Biochemist: The target is a bacterial HNH domain-containing protein.

Target sequence: MARNHNTRSDGKRFDEATVEAVWKKGKPEPNFHYFRKDVCGASIGHHHYGDTSSTFGWEIDHKKPVAKGGTDDLSNLQPLQWENNWHKGDNWPNWDCRNKSQNLDIQHLTVSKEQ

Starting minibinder: MKKVKVNKRPGFLVARSLETPYAAAIILAKKSKEYLVFISEREGKKVKSLAELPVKIKSMEEAVKKIRKELLKYFSEEEVEEIIEEVKKL

Co-folded model of the target and the binder:
């Protein structure tokens, strides 16, 4: 039976301190202080943890999946936009991002390309 | 006659003025019961942040009033009403 996304190795929720520590691993967005980027370059929102109804929803990813022996150590955790996380699944060490396009980068979404 | 170009995604919209370099992003944070309002100005290839405002959703009417007030600092009344109509659909 597959594990639920966004859970500790024992299936329980991550605590708030862990969520905040993982959030801080995201790459800061210089002009959008409530947003960071996941490793794929997709924008994630500080207020959107666990929100799979939002483009900016993100989850805690085990870099090495639990199914393959990964642990809950902070060093093994990263923030992933939820579509990227679901696409990664238990693939490791090689996996591809689902959303790394400019369409999920909030700065690019606010910039006009028309002259 | 449209005054803004609005692009919507699940839980957010981006509105760009067709007459000025101003743009707004309005993002719904359901867990926090807030809108996050960003207003920016395009300067060539760079985007200059002008406003970054969280707006609590106590009621839709009160949230919309606050968003309208902030938007009116940069957008025309016609532009603001077009944006607000789309905010209500988020």

Structural biologist: Every structure and effect here comes from computed predictions, not from measurement.

Biochemist: Rate binder mutant E34->L + F38->P as positive, negative, or null for affinity.

Structural biologist: Negative, by prediction. Binder F38 originally rests against target F32 and F35, while E34 grazes target H47. The mutant cannot be placed reliably. Proline may disrupt the fourth strand, though either substitution could be responsible.

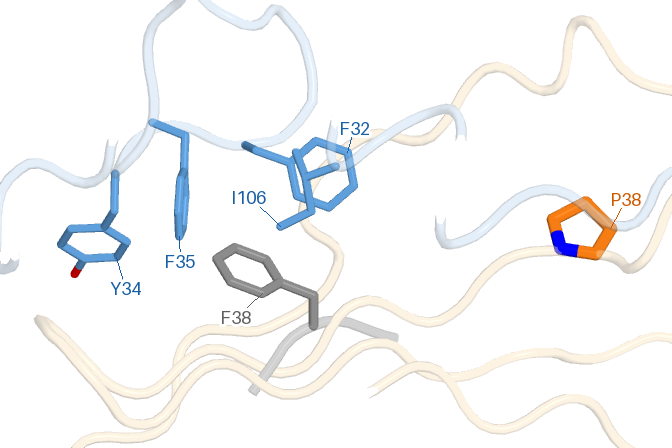
F38->P is overlaid on the earlier pose near target F32 and F35, with the old side chain gray, the new orange and target residues blue. Dashes in these pictures mark polar contacts in a single prediction; the text counts only contacts that most of the models share.

Biochemist: Is R42->P likely to harm binding?

Structural biologist: No, it is predicted to be neutral. Binder R42 gives up a hydrogen bond to the backbone of target S112, while binder V47 gains contact with target F32. That bond seems dispensable, but the starting design stays.

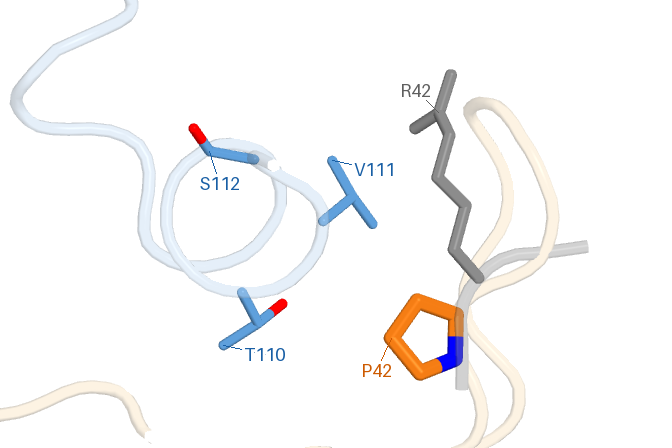
R42->P is shown with target T110, V111 and S112.

Biochemist: How does R9->I affect recognition of the target?

Structural biologist: Predicted recognition suffers. Binder R9, in the first strand, only brushes target T55, N103 and L109, yet the mutant has no dependable binding position. Such light contacts do not explain the loss.

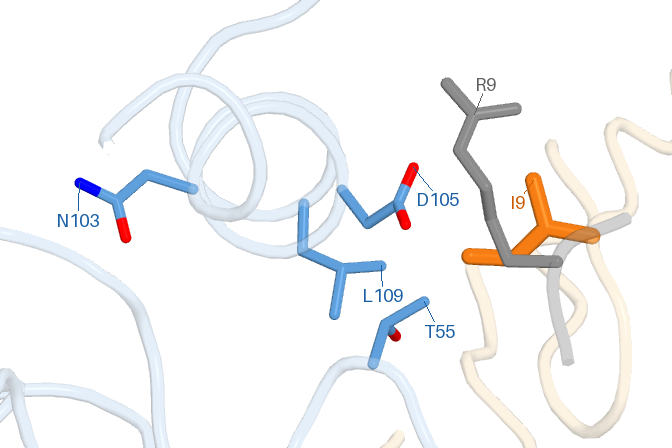
R9->I is shown with target T55, N103 and L109.

Biochemist: Should I prioritize A29->L + K31->R?

Structural biologist: No, expected binding falls. Binder A29 sits against target H48, and loop residue K31 just reaches target Y49. The mutant's placement is uncertain. Leucine may crowd the histidine, but its effect is not isolated.

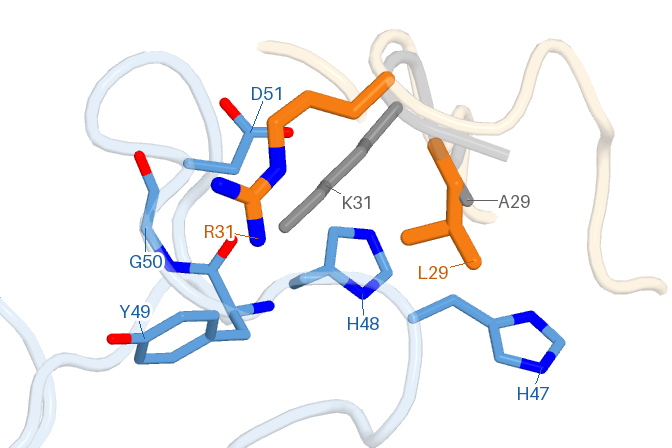
A29->L + K31->R is overlaid on the earlier pose near target H48 and Y49.

Biochemist: What happens to binding in the F38->S mutant?

Structural biologist: It is predicted to stay put. Serine keeps contact with target F32 but loses F35, and binder V47 picks up target Q107. An aromatic ring therefore seems unnecessary here. The substitution is not kept.

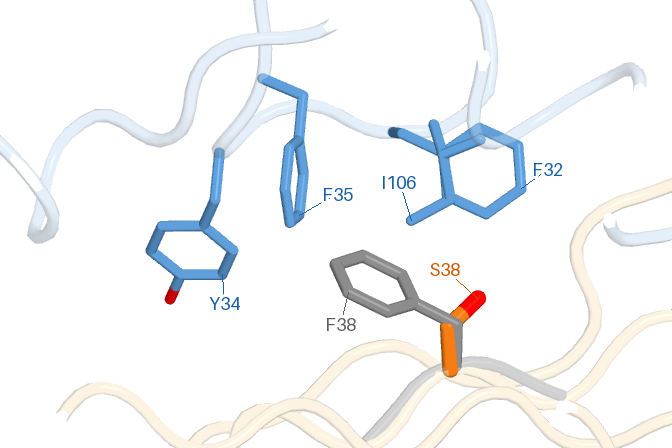
F38->S is shown with target F32 and F35.

Biochemist: Rate A23->G + I27->M for affinity.

Structural biologist: Negative, the predictions say. In the binder's third strand, I27 lies against target F35 and F56, and A23 skims target T110. No convincing arrangement emerges for the mutant. Both replacements are more flexible, which might loosen this surface.

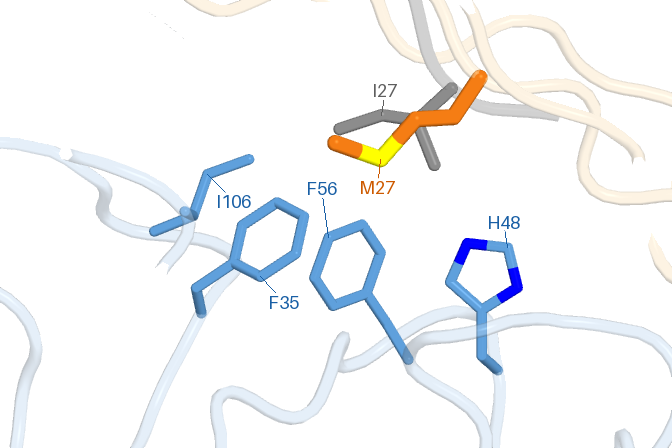
I27->M is shown with target F35, H48 and F56.

Biochemist: Is F38->R + E52->A likely to be harmful?

Structural biologist: Yes, harm is predicted. Binder E52, in the fifth strand, lies along target F32, H33 and Y34, hydrogen bonding to the latter two. Alanine's side chain cannot do that, and arginine brings charge toward target F32 and F35. Either could explain why the mutant docks unreliably.

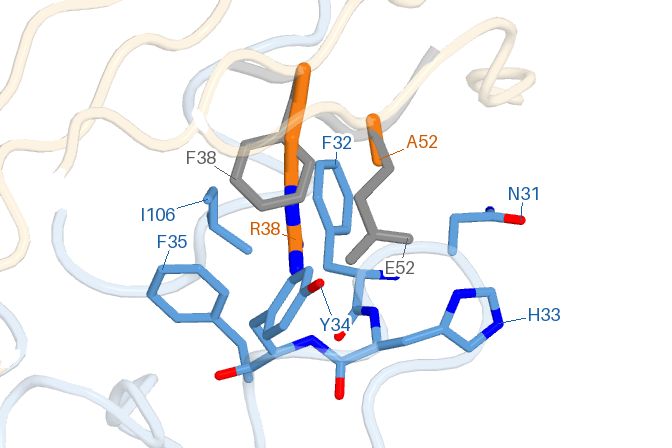
F38->R + E52->A is overlaid on the earlier pose near target F32, H33, Y34 and F35.

Biochemist: Help me understand what F12->Y + A29->K does to recognition.

Structural biologist: Modelled recognition suffers. Binder F12, in the second strand, nestles against target T55, F56 and L109, and A29 meets target H48. An added hydroxyl or a long charged chain may fit poorly, though the mutant's geometry is too uncertain to tell.

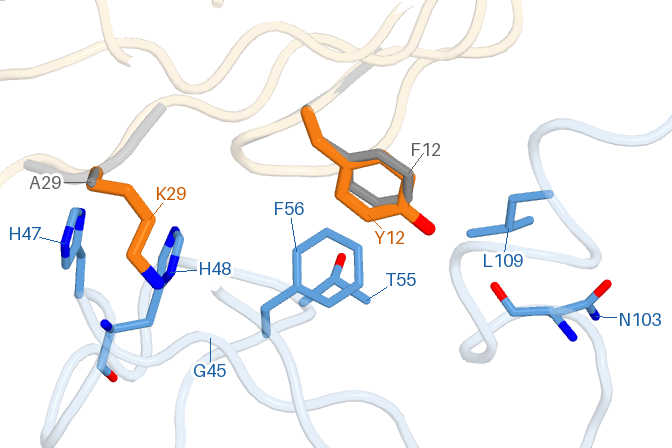
F12->Y + A29->K is overlaid on the earlier pose near target H48, F56 and L109.

Biochemist: Should I prioritize K5->Y + F38->L?

Structural biologist: Yes, predicted binding rises, making this the best design so far. Leucine keeps target F32 and F35 and adds I106, perhaps fitting that hydrophobic patch better than a flat ring. Tyrosine grazes target Q115, where lysine has no lasting contact. Binder L36 also gains target Y34, and binder S49 hydrogen bonds to target N31's backbone. Both substitutions carry forward, with neither isolated.

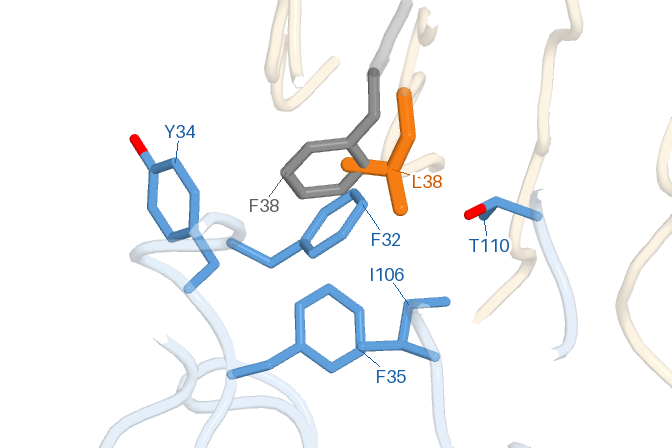
F38->L is shown with target F32, F35 and I106.

Biochemist: What happens to binding when E34->M is added?

Structural biologist: It is predicted to go up, so this becomes the best design so far. Both side chains lean on target H47 from the fourth strand, so the contacts alone do not explain it. Methionine may cover the ring without the cost of partly burying a charge.

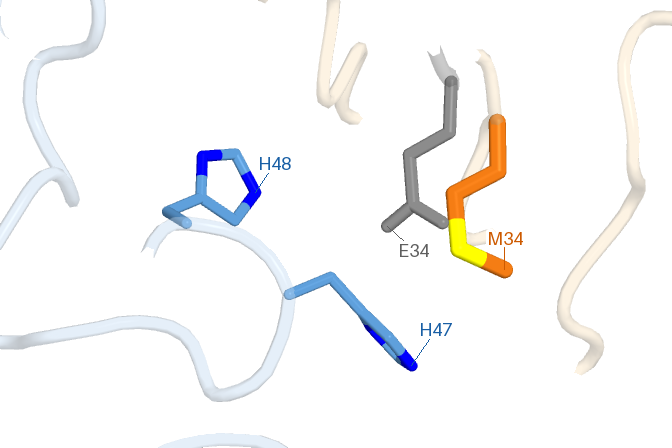
E34->M is shown with target H47 and H48.

Biochemist: Rate A15->S + S40->E for affinity.

Structural biologist: Strongly negative, as computed. Neither original binder residue touches the target consistently, and the mutant has no trustworthy placement, so contacts offer no explanation. Added polarity in these strands might disturb the fold or the nearby interface.

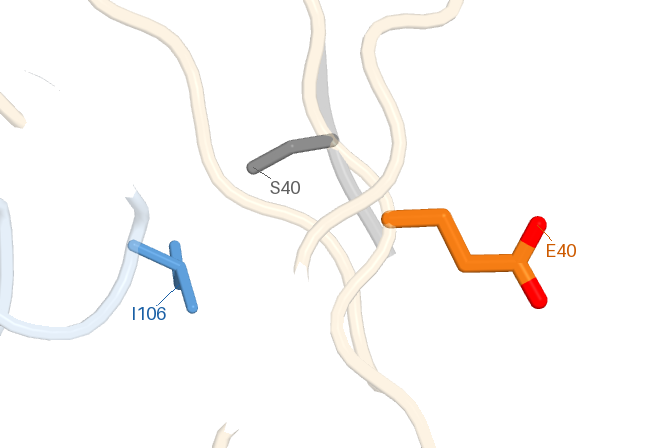
S40->E is overlaid on the earlier pose near target I106.

Biochemist: Is Y5->K + I27->T likely to be harmful?

Structural biologist: No, it is predicted to be beneficial. Threonine keeps target F56, loses F35 and hydrogen bonds to target H48, plausibly suiting a partly polar site. Restoring lysine removes only a glancing contact with target S112. Binder R9 gains target L109 and binder P10 forms backbone hydrogen bonds with target T55, while binder S49 stops resting against target N31. The pair shares the credit and enters the best design so far.

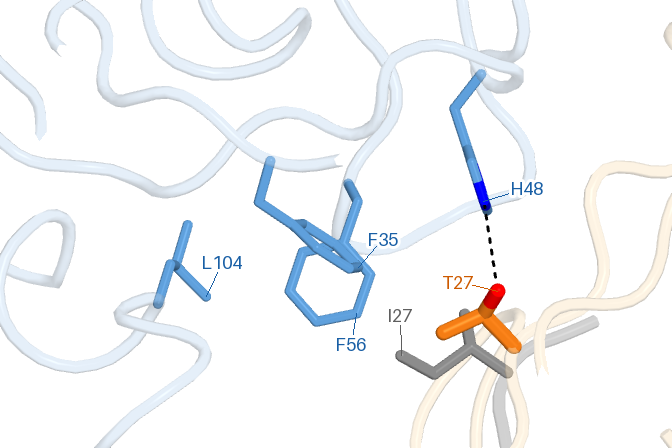
I27->T is shown with target F35, H48 and F56.

Biochemist: I wonder how R16->K + A25->S affects recognition.

Structural biologist: Recognition is expected to suffer. Binder R16 lies against target S112 and hydrogen bonds to it, whereas lysine bonds to target V111's backbone instead. Binder A25 sits against target T110, which serine hardly reaches. Either change could loosen the hold on this stretch.

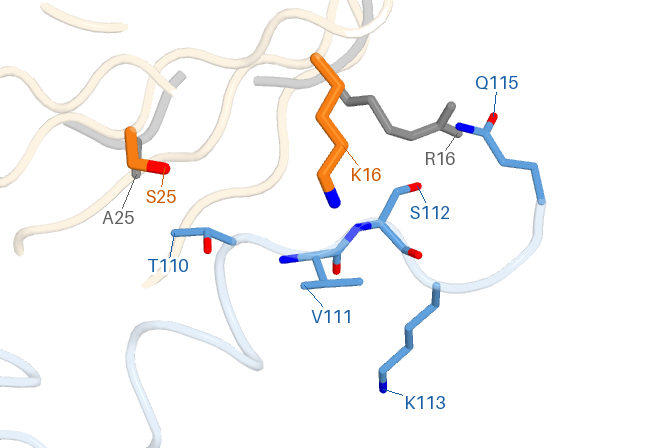
R16->K + A25->S is shown with target T110, V111 and S112.

Biochemist: Should I prioritize F12->L + A29->T?

Structural biologist: No, predicted binding falls. Binder F12 now spans target F56, I106 and L109, but leucine retains only F56. Threonine keeps target H47 and H48 and adds a hydrogen bond to target D51. However, binder K31 loses its backbone bond to that aspartate, and binder S32 its packing against target H47. A new hydrogen bond need not be a net gain.

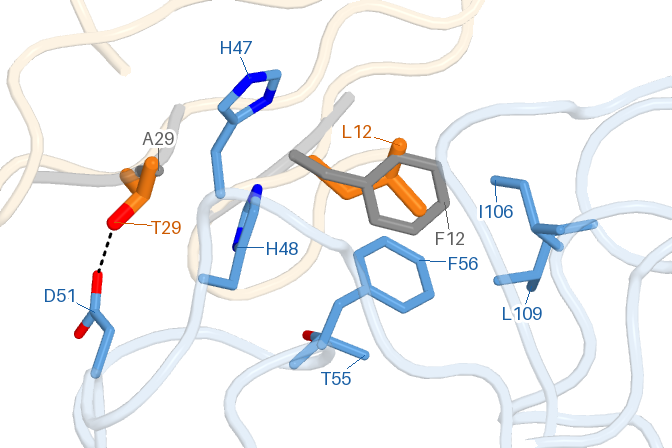
F12->L + A29->T is shown with target H48, D51, F56 and L109.

Biochemist: What happens to binding with G11->Y + L38->W?

Structural biologist: It drops sharply in the predictions. Tyrosine settles against target S53 and S54, which glycine only skims. Tryptophan keeps target F32 but trades F35 and I106 for T110. Binder K30 and K31 both lose backbone bonds to target D51, suggesting that bulk at either site shifts the binder.

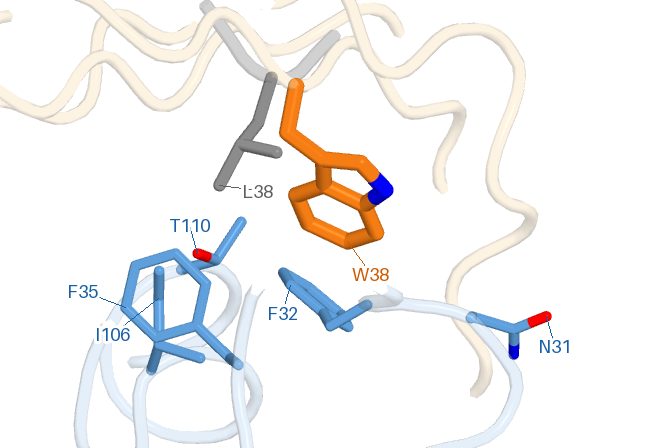
L38->W is shown with target F32, F35, I106 and T110.

Biochemist: Rate T27->H + S40->T for affinity.

Structural biologist: Strongly negative, by prediction. Histidine touches target F35 and F56 but lacks threonine's hydrogen bond to target H48. Binder position 40 goes from grazing target T110 to contacting target F32, and binder K31 loses its bond to target D51. The missing bonds may outweigh the added packing, though neither substitution is isolated.

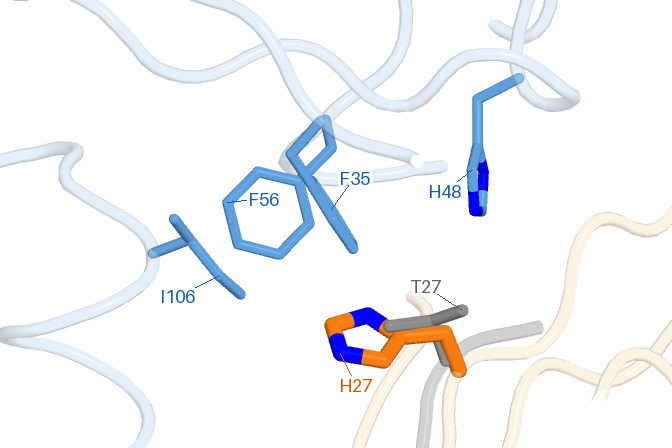
T27->H is shown with target F35, H48 and F56.

Biochemist: How well does the R9->V + A25->V mutant recognise the target?

Structural biologist: Predicted recognition suffers badly. Binder R9 reaches target L109, whereas the shorter valine merely brushes target T55. At binder position 25, valine still meets target T110, possibly too tightly. Lost reach or crowding could be responsible.

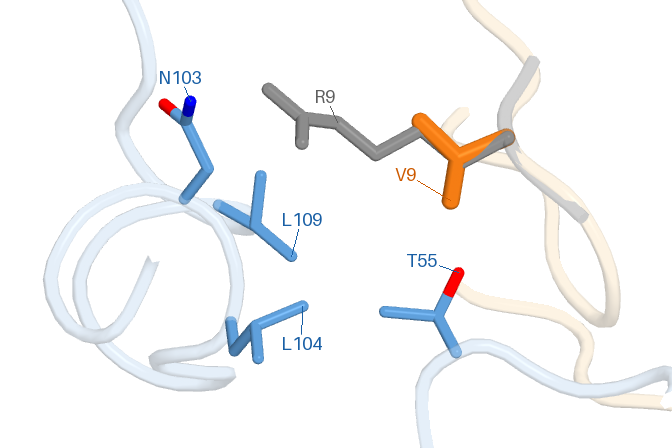
R9->V is shown with target T55 and L109.

Biochemist: Should I prioritize S32->L?

Structural biologist: No, expected binding falls steeply. Binder S32 hydrogen bonds to the backbone of target H47; leucine still touches that residue but loses the bond. Binder K30 and K31 also lose their bonds to target D51, and binder P54 leaves target Y34. Despite small gains elsewhere, this suggests that serine holds its loop in position.

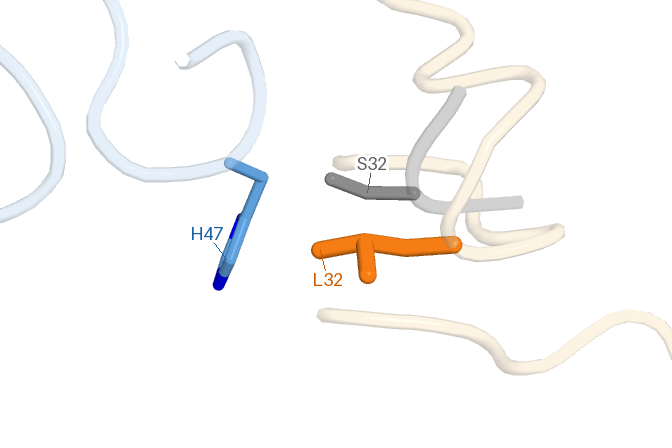
S32->L is shown with target H47.

Biochemist: What happens to binding with F12->W + R16->P?

Structural biologist: It is predicted to go down. Tryptophan keeps target F56 and hydrogen bonds to target T55, but gives up I106 and L109. Proline loses arginine's hold on target S112 and may distort the second strand. Binder L38 also parts from target I106, and binder V47 from target V111. The two effects cannot be separated.

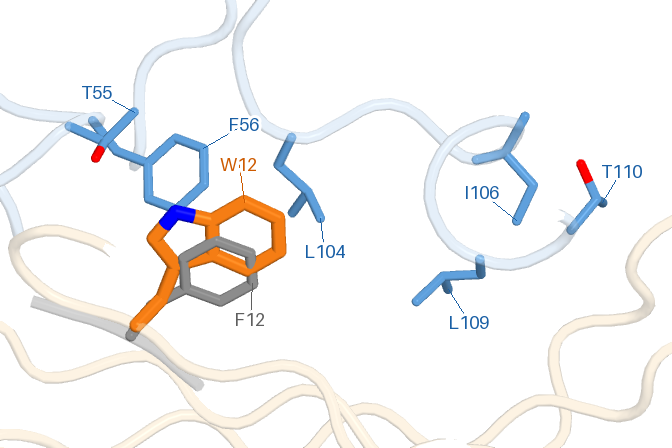
F12->W is shown with target T55, F56, I106 and L109.

Biochemist: Which design is best overall?

Structural biologist: The one carrying I27->T + E34->M + F38->L. Its predicted binding is far better than the starting design's, and its interface is modelled with confidence.

Its sequence: MKKVKVNKRPGFLVARSLETPYAAAITLAKKSKMYLVLISEREGKKVKSLAELPVKIKSMEEAVKKIRKELLKYFSEEEVEEIIEEVKKL

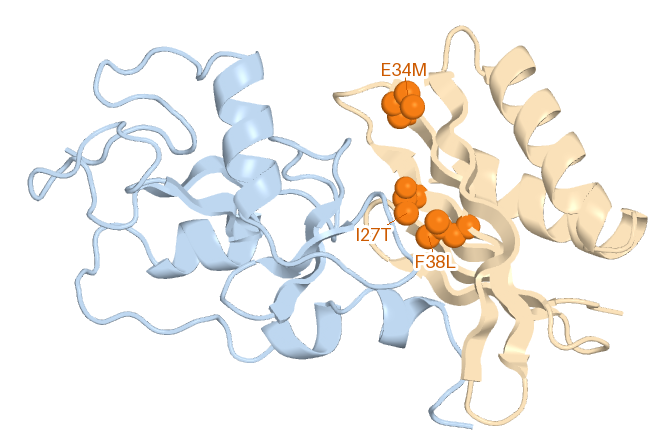
The whole complex shows the target in pale blue and the binder in pale orange, with the side chains from I27->T + E34->M + F38->L as orange spheres.

Biochemist: What does this target want from a binder?

Structural biologist: The predictions favor a hydrophobic sheet face with carefully sized side chains. Binder F12 bridges target F56, I106 and L109, binder L38 covers target F32, F35 and I106, and binder M34 offers target H47 an uncharged surface. Small alanines at binder positions 25 and 29 appear to suit their close contacts.

Around that face, they favor well-placed hydrogen bonds: from binder T27 to target H48, S32 to target H47, R16 to target S112, E52 to target H33, and the K30 and K31 backbone to target D51. Arginine is also preferred at binder position 9.

They disfavor leucine at binder position 32 and, with less certainty because the substitutions come in pairs, extra bulk at 11, 25, 29 or 40, histidine at 27, proline at 16 or 38, and tryptophan or arginine at 38.